Computed effects of sequence changes in an antibody Fv against ribosomal protein uL22

Target, large ribosomal subunit protein uL22 from Bacteria: MEAVAVARYVRMSPRKLRLVADEIRGYEVAEALDILKYTNKRAIEPIYKLIRSASANAQVKSEAVDTAKMYIKKILVDEGPILKRFRPRARGRAARIRKRTSHVTVVISD

Starting binder, an antibody Fv with a heavy (VH) and a light (VL) chain, each numbered sequentially: VH: QVQLQESGAEVMKPGASVKISCKATGYPFKYYDIEWMKQRPGGGLEYIGEIEPKNGKTYYNEKFKGKATFTADTSSNTAYMQLSSLTSEDSAVYYCARSKKAFNYWGQGTTLTVSS VL: DIELTQSPATLSVTPGDSVSLSCRASQSVGSIFHWYQQKSHEPPRLLIKYIELSSSGIPSRFSGSGSGTDFTLSINSVETEDFGMYFCGQAQSKPVTFGGGTKLEIK

Predicted complex (target, then binder):
């Protein structure tokens, strides 16, 4: 049995999210959540929430499954749109700001 | 059920080499690091080092560089530790453990006796 | 290397007593600090992880606390199966290091 969760347009670069994803790929859901909870990195929050969403989706599919013992079969980080912003500067000059976004997919399995 | 099964006790002569195995079952072996520990009789635990099975990357405690060598075979889900140039100081129980940050599963231990 | 100093080396107690075991680190270990139990002729067992979280299947009489360099394992109402060795360990910095242990024995 598998369950999927997707987060689109995450306002964080793919590189930062891939570092976190690589730390937990293949781990049991419970272990991955512990690792993320006790790691001090901003990129953890989107992935933590996404794994919890996948666990909830698994529970909807099967009341009997122990989601904590499922493992992270896939975690994929794709590039999303680049957000281009202008920041006002003195004397009417504007500076361009580029903000990368990401799409993250988590698949958990028994 | 997660299980780490180590190879059996060994009695070796000084100067020999020995290879201890750690066979993993019940989890996706390649994604968890395997750590190796030494415990002398009545003594505490010493960390020898670790291997990442997915890429073969190793770390050795400086105390054990040149003494211990780690390998892993993802096709058989087995990690190995070779100890070389054995002396009586190598007589101990050797454990493998599975973890990335906390050692939550341990092998049953392999007793090594080095005597002349 | 981060040294872990455990005290006392031995605790002699009667079942039903409550005890505390101390572990002091030579420098901060953040939250990557754990307690292990080892009974005679058995491998260590992960007891408390990340300072305060019980490992799976661990009785509620075991609890952990502390921060920085000072850590405590508490056992409320010791039971006969609790006698054995207790080790602290850190994995914040490599090499991983363990304390010298506290032996919990029957008085």
């Amino acid at each position: 049995m598998e369950a999927v969760a997707v987060a689109r347009y995450v306002r964080m670069s793919p590189r930062k999210l891939r570092l976190v994803a690589d730390e937990i790929r293949g781990y049991e859901v419970a272990e991955a959540l512990d690792i993320l909870k006790y790691t001090n990195k901003r990129a953890i929050e989107p992935i933590y929430k996404l794994i919890r969403s996948a666990s909830a989706n698994a529970q909807v599919k099967s009341e009997a499954v122990d989601t904590a013992k499922m493992y992270i079969k896939k975690i994929l980080v794709d590039e999303g749109p680049i957000l281009k912003r202008f920041r006002p500067r003195a004397r009417g000059r504007a500076a361009r700001i580029r903000k990368r976004t990401s799409h993250v997919t988590v698949v958990i399995s028994d | 059920q997660v299980q780490l099964q180590e190879s059996g006790a060994e009695v070796m002569k000084p100067g020999a080499s020995v290879k201890i195995s750690c066979k993993a079952t019940g989890y996706p072996f390649k994604y968890y690091d395997i750590e190796w520990m030494k415990q002398r009789p009545g003594g505490g635990l010493e960390y020898i080092g670790e291997i990442e099975p997915k890429n073969g990357k190793t770390y050795y405690n400086e105390k054990f560089k040149g003494k211990a060598t780690f390998t892993a075979d993802t096709s058989s889900n087995t990690a190995y530790m070779q100890l070389s140039s054995l002396t009586s100081e190598d007589s101990a129980v050797y454990y493998c453990a599975r973890s990335k940050k906390a050692f939550n599963y341990w092998g049953q231990g392999t007793t090594l006796t080095v005597s002349s | 290397d981060i040294e872990l100093t455990q005290s006392p080396a031995t605790l002699s107690v009667t079942p039903g007593d409550s005890v505390s075991l101390s572990c002091r680190a030579s420098q901060s270990v953040g939250s990557i600090f754990h307690w292990y139990q080892q009974k005679s002729h058995e491998p260590p067992r992960l007891l408390i992880k990340y300072i305060e979280l019980s490992s799976s299947g661990i009785p509620s009489r075991f609890s952990g606390s502390g921060s920085g360099t000072d850590f405590t394992l508490s056992i409320n109402s010791v039971e006969t199966e609790d006698f054995g060795m207790y080790f602290c360990g850190q994995a914040q910095s490599k090499p991983v290091t363990f304390g010298g242990g506290t032996k919990l024995e029957i008085k």

Structures and outcomes alike are computed: every gain or loss in binding reported here is a prediction, not a measurement.

The first step applies light Y50Q to the starting binder, which serves as the template, meaning the best design so far. The binder with Y50Q should bind the target far less avidly than the template, by prediction. Light Y50 lies in CDR-L2, where its ring rests against D34 and Y38 on a target helix. The model gives no trustworthy placement for Q50, so its new contacts are unknown. A plausible reason for the loss is that glutamine, though polar, has no aromatic ring to cover Y38. The template is unchanged.

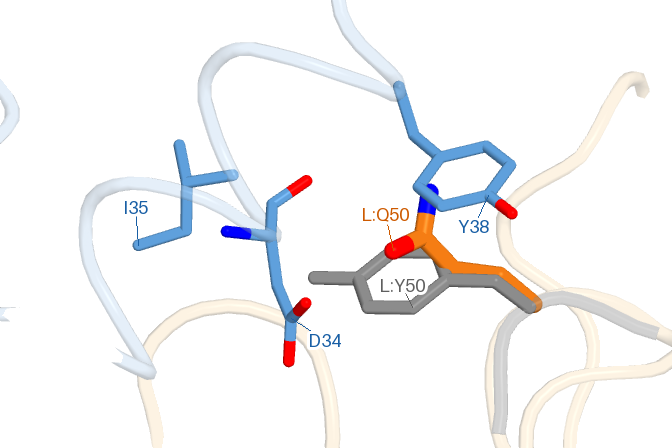
Light Y50Q laid onto the earlier design's pose, with target residues D34, I35 and Y38; the old side chain is gray, the new one orange and the target's residues blue. These views use one predicted model apiece and draw its polar contacts as dashes; some don't hold up in repeat predictions, and the text doesn't count them.

The next step makes light Y50F in the same template. Y50F is predicted to weaken affinity for the target, and by a large margin. This change keeps the aromatic ring that sits against the target's D34 and Y38 and removes only the hydroxyl. Since the pose of F50 is again unreliable, the contacts do not explain the result. The inference is that a ring alone is not enough here and that the tyrosine hydroxyl matters, perhaps because D34 is charged and favors a polar neighbor. Y50 stays in the template.

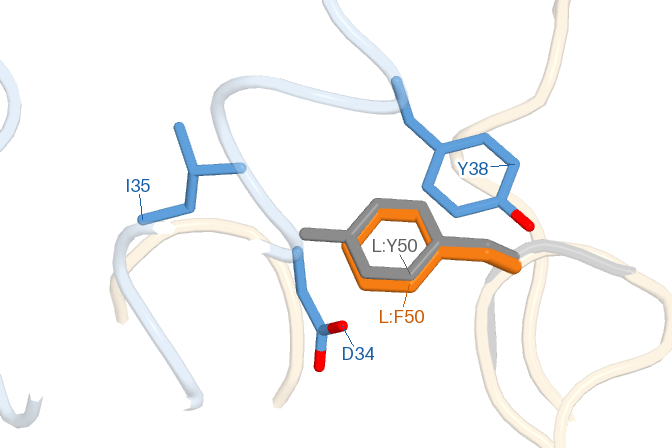
Light Y50F laid onto the earlier design's pose, with target residues D34, I35 and Y38.

The third change at this position is light Y50N. When it comes to Y50N, binding to the target is expected to get much worse. Asparagine is polar but short, and it lacks the ring with which Y50 covers the target's D34 and Y38. No dependable pose is available for N50, so the explanation remains an inference: losing the aromatic surface probably costs more than the amide can return. The template is retained.

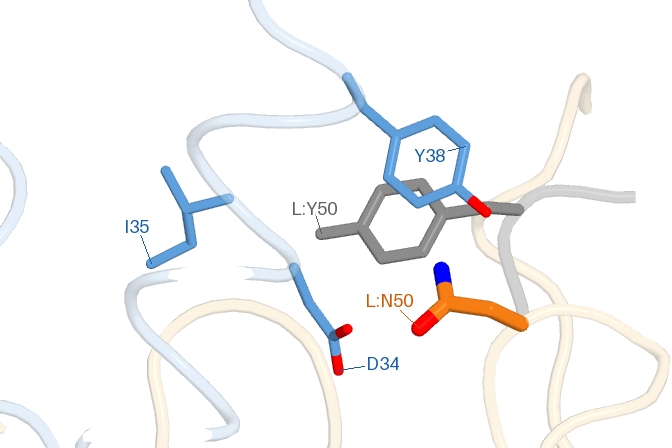
Light Y50N, with target residues D34, I35 and Y38.

Attention moves to the heavy chain with Y32F, in CDR-H1. The binder with Y32F should bind the target less avidly than the template, according to the prediction. In the template, the ring of heavy Y32 lies against the target's Y27, and its side chain hydrogen-bonds to the backbone of E28. The model does not place F32 with confidence. Phenylalanine could still offer a ring to Y27, but it has no hydroxyl for the hydrogen bond, which is the likely source of the loss. Y32 is kept.

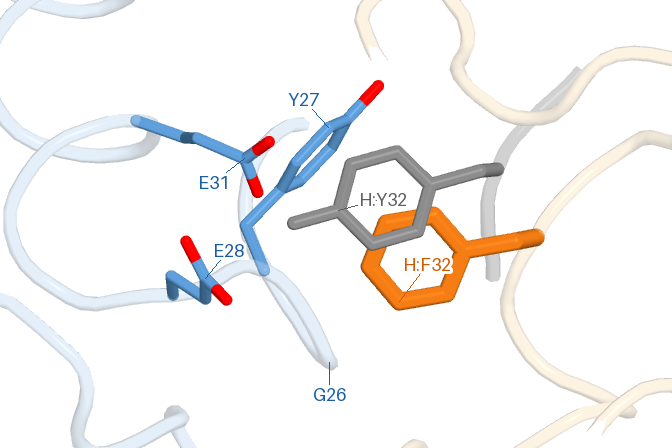
Heavy Y32F, with target residues G26, Y27, E28 and E31.

Its neighbor in CDR-H1 is altered next, as heavy Y31Q. Y31Q is predicted to weaken affinity for the target. Heavy Y31 lies over R25 and G26, in a target loop. Where Q31 would sit is uncertain, but glutamine presents a smaller, nonaromatic surface to the arginine and glycine, and this may be why the change is unfavorable. The template does not change.

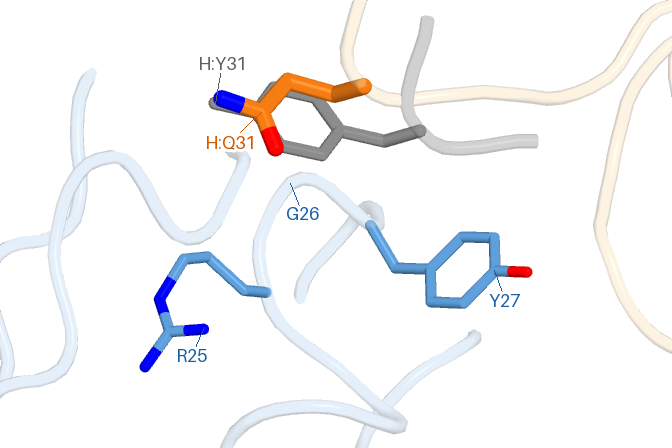
Heavy Y31Q, with target residues R25, G26 and Y27.

The following step is heavy F103S, in CDR-H3. With F103S, binding to the target is predicted to stay about where it was. Neither F103 in the template nor S103 in the variant makes a lasting contact with the target. Exchanging a large hydrophobic side chain for a small polar one would therefore be expected to matter little at the interface itself, in line with the outcome. The change is not carried forward.

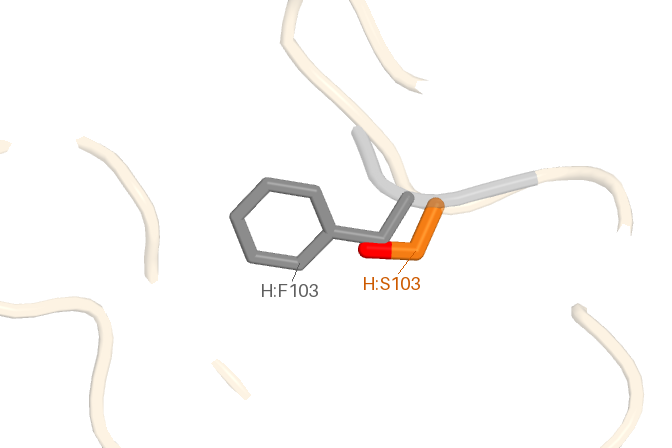
Heavy F103S, with no target residue close enough to be drawn.

Also in CDR-H3, heavy K101Y replaces a lysine that has no lasting contact with the target. The binder with K101Y should bind the target far more avidly than the template, by prediction. Y101 lies against I35 and T39 on the target helix. Elsewhere, heavy K100 gives up its packing against the target's Y27 and forms a salt bridge with E23, while light I32 comes to rest on T39. The probable reason is that an aromatic side chain covers the helix surface where lysine found no partner, although the prediction does not separate this from the accompanying shifts. K101Y enters the template.

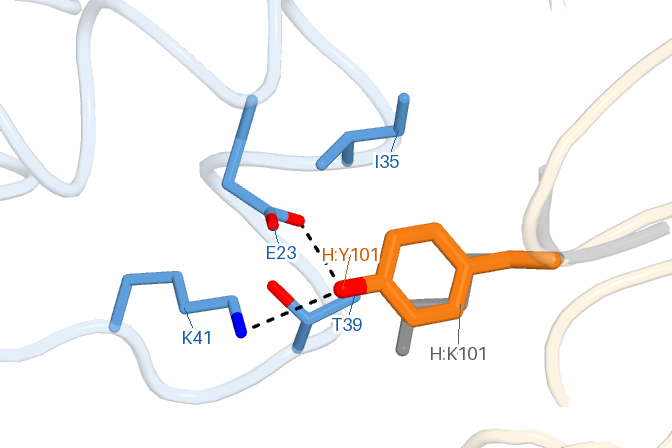
Heavy K101Y, with target residues E23, I35, T39 and K41.

On the light chain, the next change is S31N, in CDR-L1. S31N is predicted to leave affinity for the target about as it is. In the updated template, light S31 touches the target's Y38; N31 keeps that contact and adds a side-chain hydrogen bond to the Y38 backbone. At the same time, the salt bridge between heavy K100 and the target's E23 disappears. The gain and the loss may offset each other, which would fit the flat result. S31 remains.

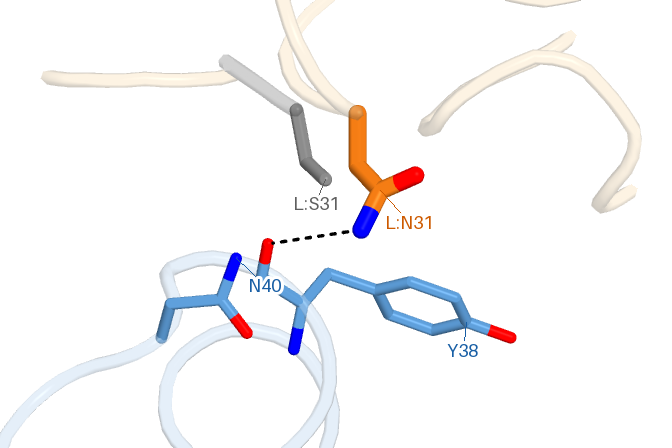
Light S31N, with target residues Y38 and N40.

Heavy position 101 is then revisited with Y101L. Binding to the target is predicted to get worse with Y101L. Leucine still packs against the target's I35 but no longer against T39, and light I32 also loses its contact with T39. Several hydrogen bonds appear elsewhere: the backbone of heavy Y31 bonds to the target's Y27, and heavy Y105 bonds to the target's E28 and K69. These evidently do not compensate in the prediction. The inference is that leucine, hydrophobic but without a ring or hydroxyl, covers this part of the helix less completely than tyrosine. Y101 stays.

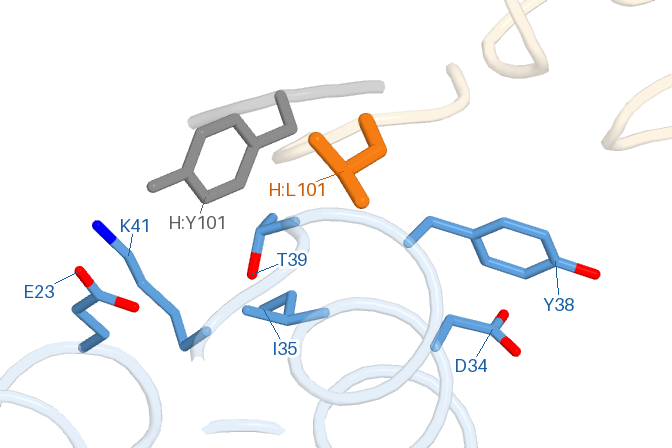
Heavy Y101L, with target residues E23, D34, I35, Y38, T39 and K41.

The next change, heavy S99T, is a conservative one in CDR-H3. The binder with S99T should bind the target about as avidly as the template, on the model's estimate. Heavy S99 hydrogen-bonds to E31 on the target helix, and T99 does the same. Both residues carry a hydroxyl, so the extra methyl group of threonine appears to bring neither benefit nor harm. The template keeps S99.

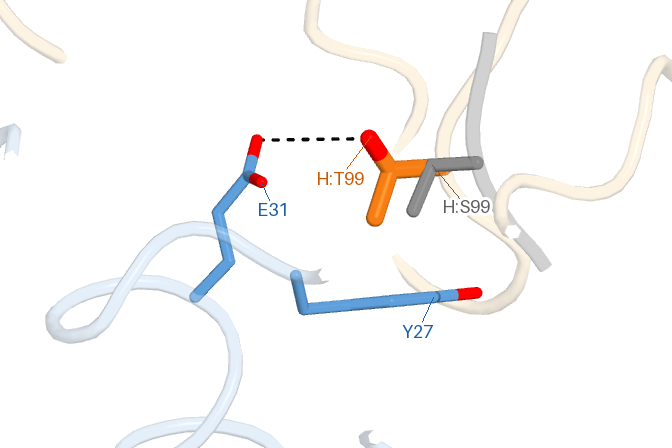
Heavy S99T, with target residues Y27 and E31.

Near the end of CDR-H3, the step is heavy Y105S. Y105S is predicted to leave affinity for the target essentially unaltered. Y105 has no lasting contact with the target in the template, and S105 has none either. The large difference in size between the two side chains thus seems to have little consequence at the interface. Y105 is retained.

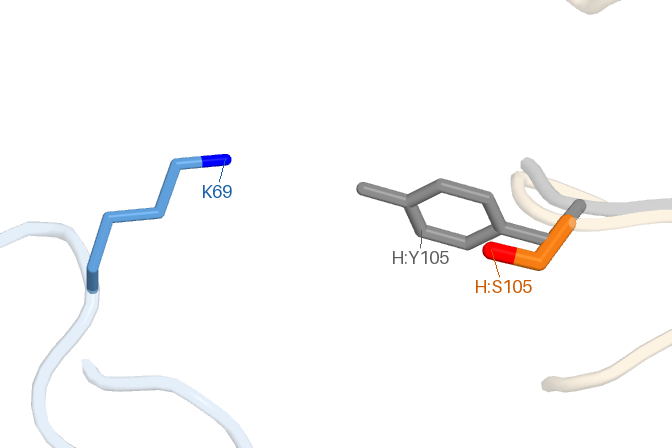
Heavy Y105S, with target residue K69.

Heavy Y32 is tested again, this time as Y32W. With Y32W, binding to the target is expected to get worse. In the current template, the Y32 side chain packs against the target's Y27 and E31 and hydrogen-bonds to both E31 and the backbone of E28. W32 keeps the packing but makes neither hydrogen bond. The salt bridge from heavy R98 to E31 and the hydrogen bond from heavy N104 to E31 are lost too, while heavy K100 gains packing on the target's Y27 and light K49 gains a salt bridge with E31. A larger ring system apparently does not replace the polar contacts of tyrosine. The template is unchanged.

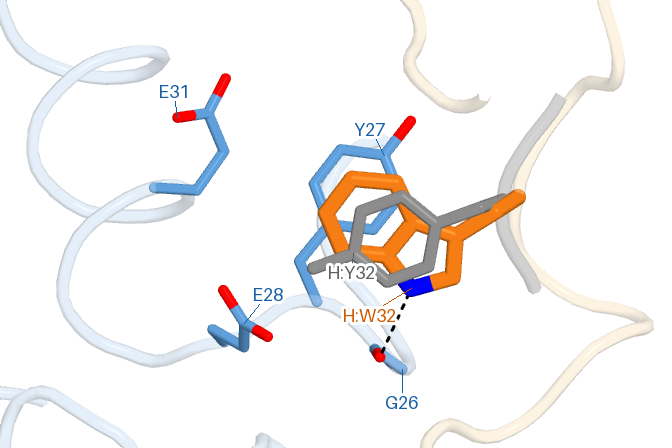
Heavy Y32W, with target residues G26, Y27, E28 and E31.

Another CDR-H1 residue is changed in heavy P28L. The binder with P28L should bind the target more avidly than the template, by prediction. Heavy P28 makes only marginal contact with G26, in a target loop, and Y71, on a target strand. L28 packs against both. The likely reason is that leucine's longer hydrophobic side chain covers more of the tyrosine ring and the adjacent glycine than proline can. L28 joins Y101 in the template.

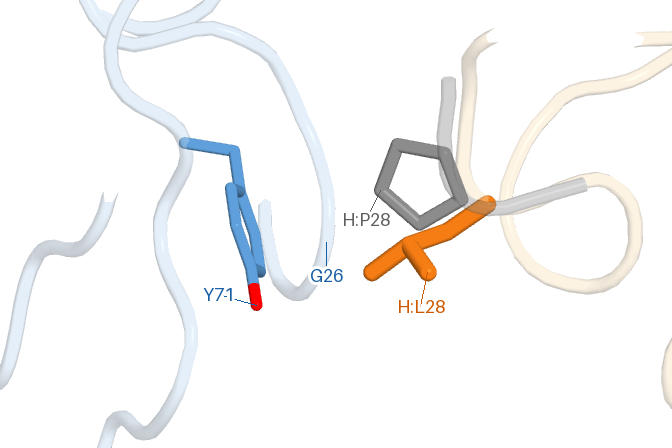
Heavy P28L, with target residues G26 and Y71.

With L28 in place, heavy Y32W is tried once more. Y32W is predicted to weaken affinity for the target, now by a large margin. W32 packs against the target's Y27, E28 and E31, a somewhat broader contact than that of Y32, yet the side-chain hydrogen bonds to E31 and to the E28 backbone are again missing. The E31 contacts of heavy R98 and N104 are also lost, and the new salt bridge between light K49 and E31 does not make up for them. As before, the inference is that added aromatic surface cannot stand in for the lost polar network. Y32 remains.

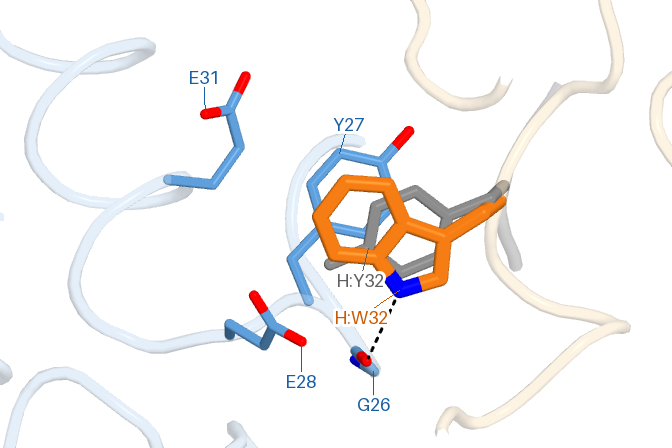
Heavy Y32W in the template carrying L28, with target residues G26, Y27, E28 and E31.

Light S31N also returns in the new template. When it comes to S31N, binding to the target is again predicted to stay about where it was. Here S31 has only slight contact with the target's Y38, whereas N31 packs against it and hydrogen-bonds to its backbone. The added contacts do not explain the flat result; one possibility is that a polar bond at this position contributes little overall. S31 is kept.

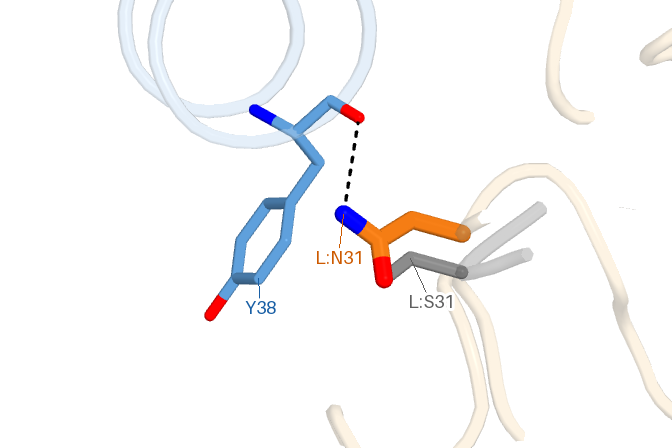
Light S31N in the template carrying L28, with target residue Y38.

The next step is heavy A102V, in CDR-H3. The binder with A102V should bind the target about as avidly as the template, by prediction. Neither alanine nor the bulkier valine has a lasting contact with the target. The hydrogen bond from heavy S99 to the target's E31 is lost in the variant, yet the outcome barely moves, which hints that this bond carries little weight. The template stays as it is.

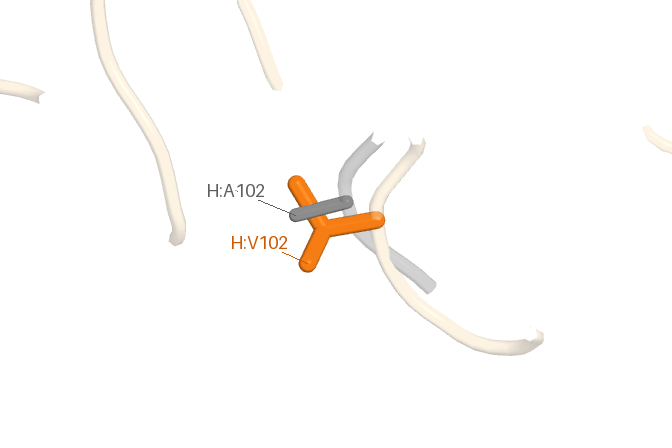
Heavy A102V, with no target residue close enough to be drawn.

Heavy S99G examines that same position directly. S99G is predicted to leave affinity for the target much as it is. Glycine has no side chain to hydrogen-bond with the target's E31 and only grazes it. Heavy K100 meanwhile exchanges its salt bridge with E23 for packing against the same residue. The small effect suggests that the S99 hydroxyl is dispensable, since other heavy-chain residues also engage E31. S99 is retained.

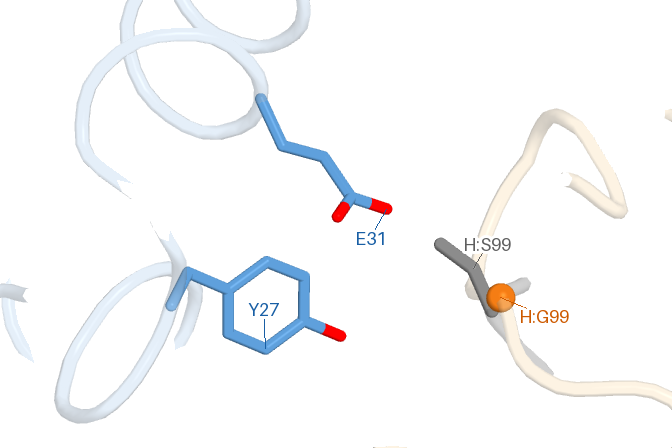
Heavy S99G, with target residues Y27 and E31.

Heavy position 101 is changed once more, to Y101S. With Y101S, binding to the target is predicted to get far worse. In the template, Y101 packs against I35 and T39 and hydrogen-bonds to E23; S101 makes no lasting contact with the target. Serine keeps a hydroxyl but is probably too short to reach these residues, and it offers no ring to cover them. The template is not altered.

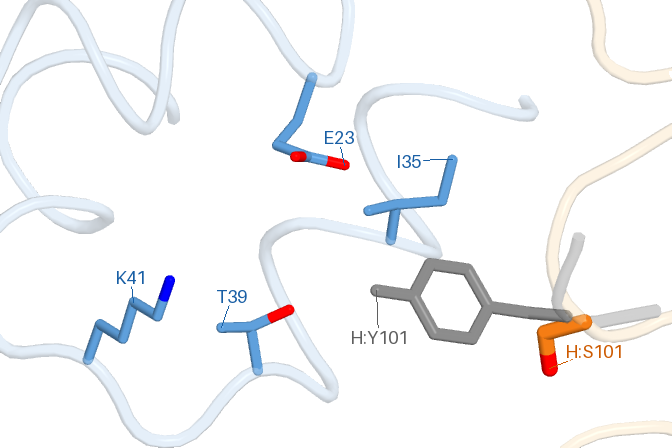
Heavy Y101S, with target residues E23, I35, T39 and K41.

The best design overall is therefore the starting binder with heavy P28L/K101Y, predicted to bind far more avidly than the start: VH: QVQLQESGAEVMKPGASVKISCKATGYLFKYYDIEWMKQRPGGGLEYIGEIEPKNGKTYYNEKFKGKATFTADTSSNTAYMQLSSLTSEDSAVYYCARSKYAFNYWGQGTTLTVSS VL: DIELTQSPATLSVTPGDSVSLSCRASQSVGSIFHWYQQKSHEPPRLLIKYIELSSSGIPSRFSGSGSGTDFTLSINSVETEDFGMYFCGQAQSKPVTFGGGTKLEIK

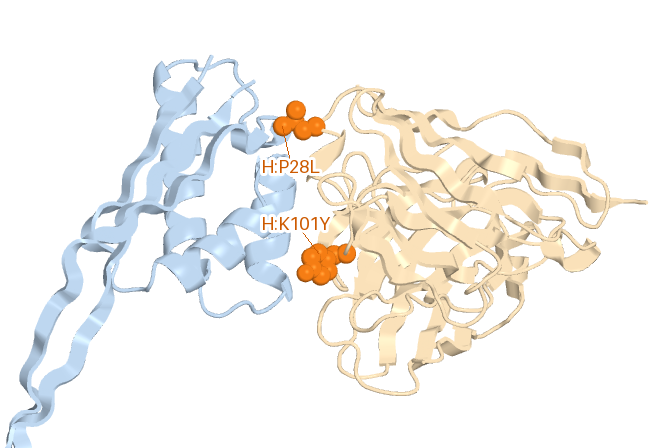
The whole final complex, with the target in pale blue, the binder in pale orange, and the side chains that differ from the start shown as orange spheres.

The model is only moderately confident in this interface, so what follows is what the predictions favor. The target offers a helix with hydrophobic and acidic residues, bordered by a loop and a nearby strand tyrosine, and it appears to want aromatic side chains that also carry a hydroxyl. Heavy 101 is the clearest case: tyrosine covers I35 and T39 and reaches E23, while lysine, leucine and serine are all predicted to be inferior. At heavy 32, tyrosine combines packing on Y27 with hydrogen bonds around E28 and E31; phenylalanine and tryptophan both fare worse. At light 50, tyrosine is favored over phenylalanine, glutamine and asparagine against Y38, though the variants' uncertain poses leave the reason open. Heavy 31 favors tyrosine over glutamine beside R25 and G26.

Heavy 28 favors a hydrophobic side chain long enough to pack on Y71 and G26, as leucine does and proline barely does. The target's acidic residues also suit basic partners: in the final model, heavy R98 pairs with E28 and E31, heavy K100 with E23, and light K49 with D34. None of these three is changed directly, so their individual worth remains untested.

Some positions tolerate change. Heavy 99 accepts serine, threonine or glycine, and the single changes tried at heavy 102, 103 and 105 and at light 31 have little predicted effect. What to avoid is removing the ring or the hydroxyl from the key tyrosines, enlarging heavy Y32 at the expense of its polar contacts, or counting on one extra hydrogen bond to improve binding.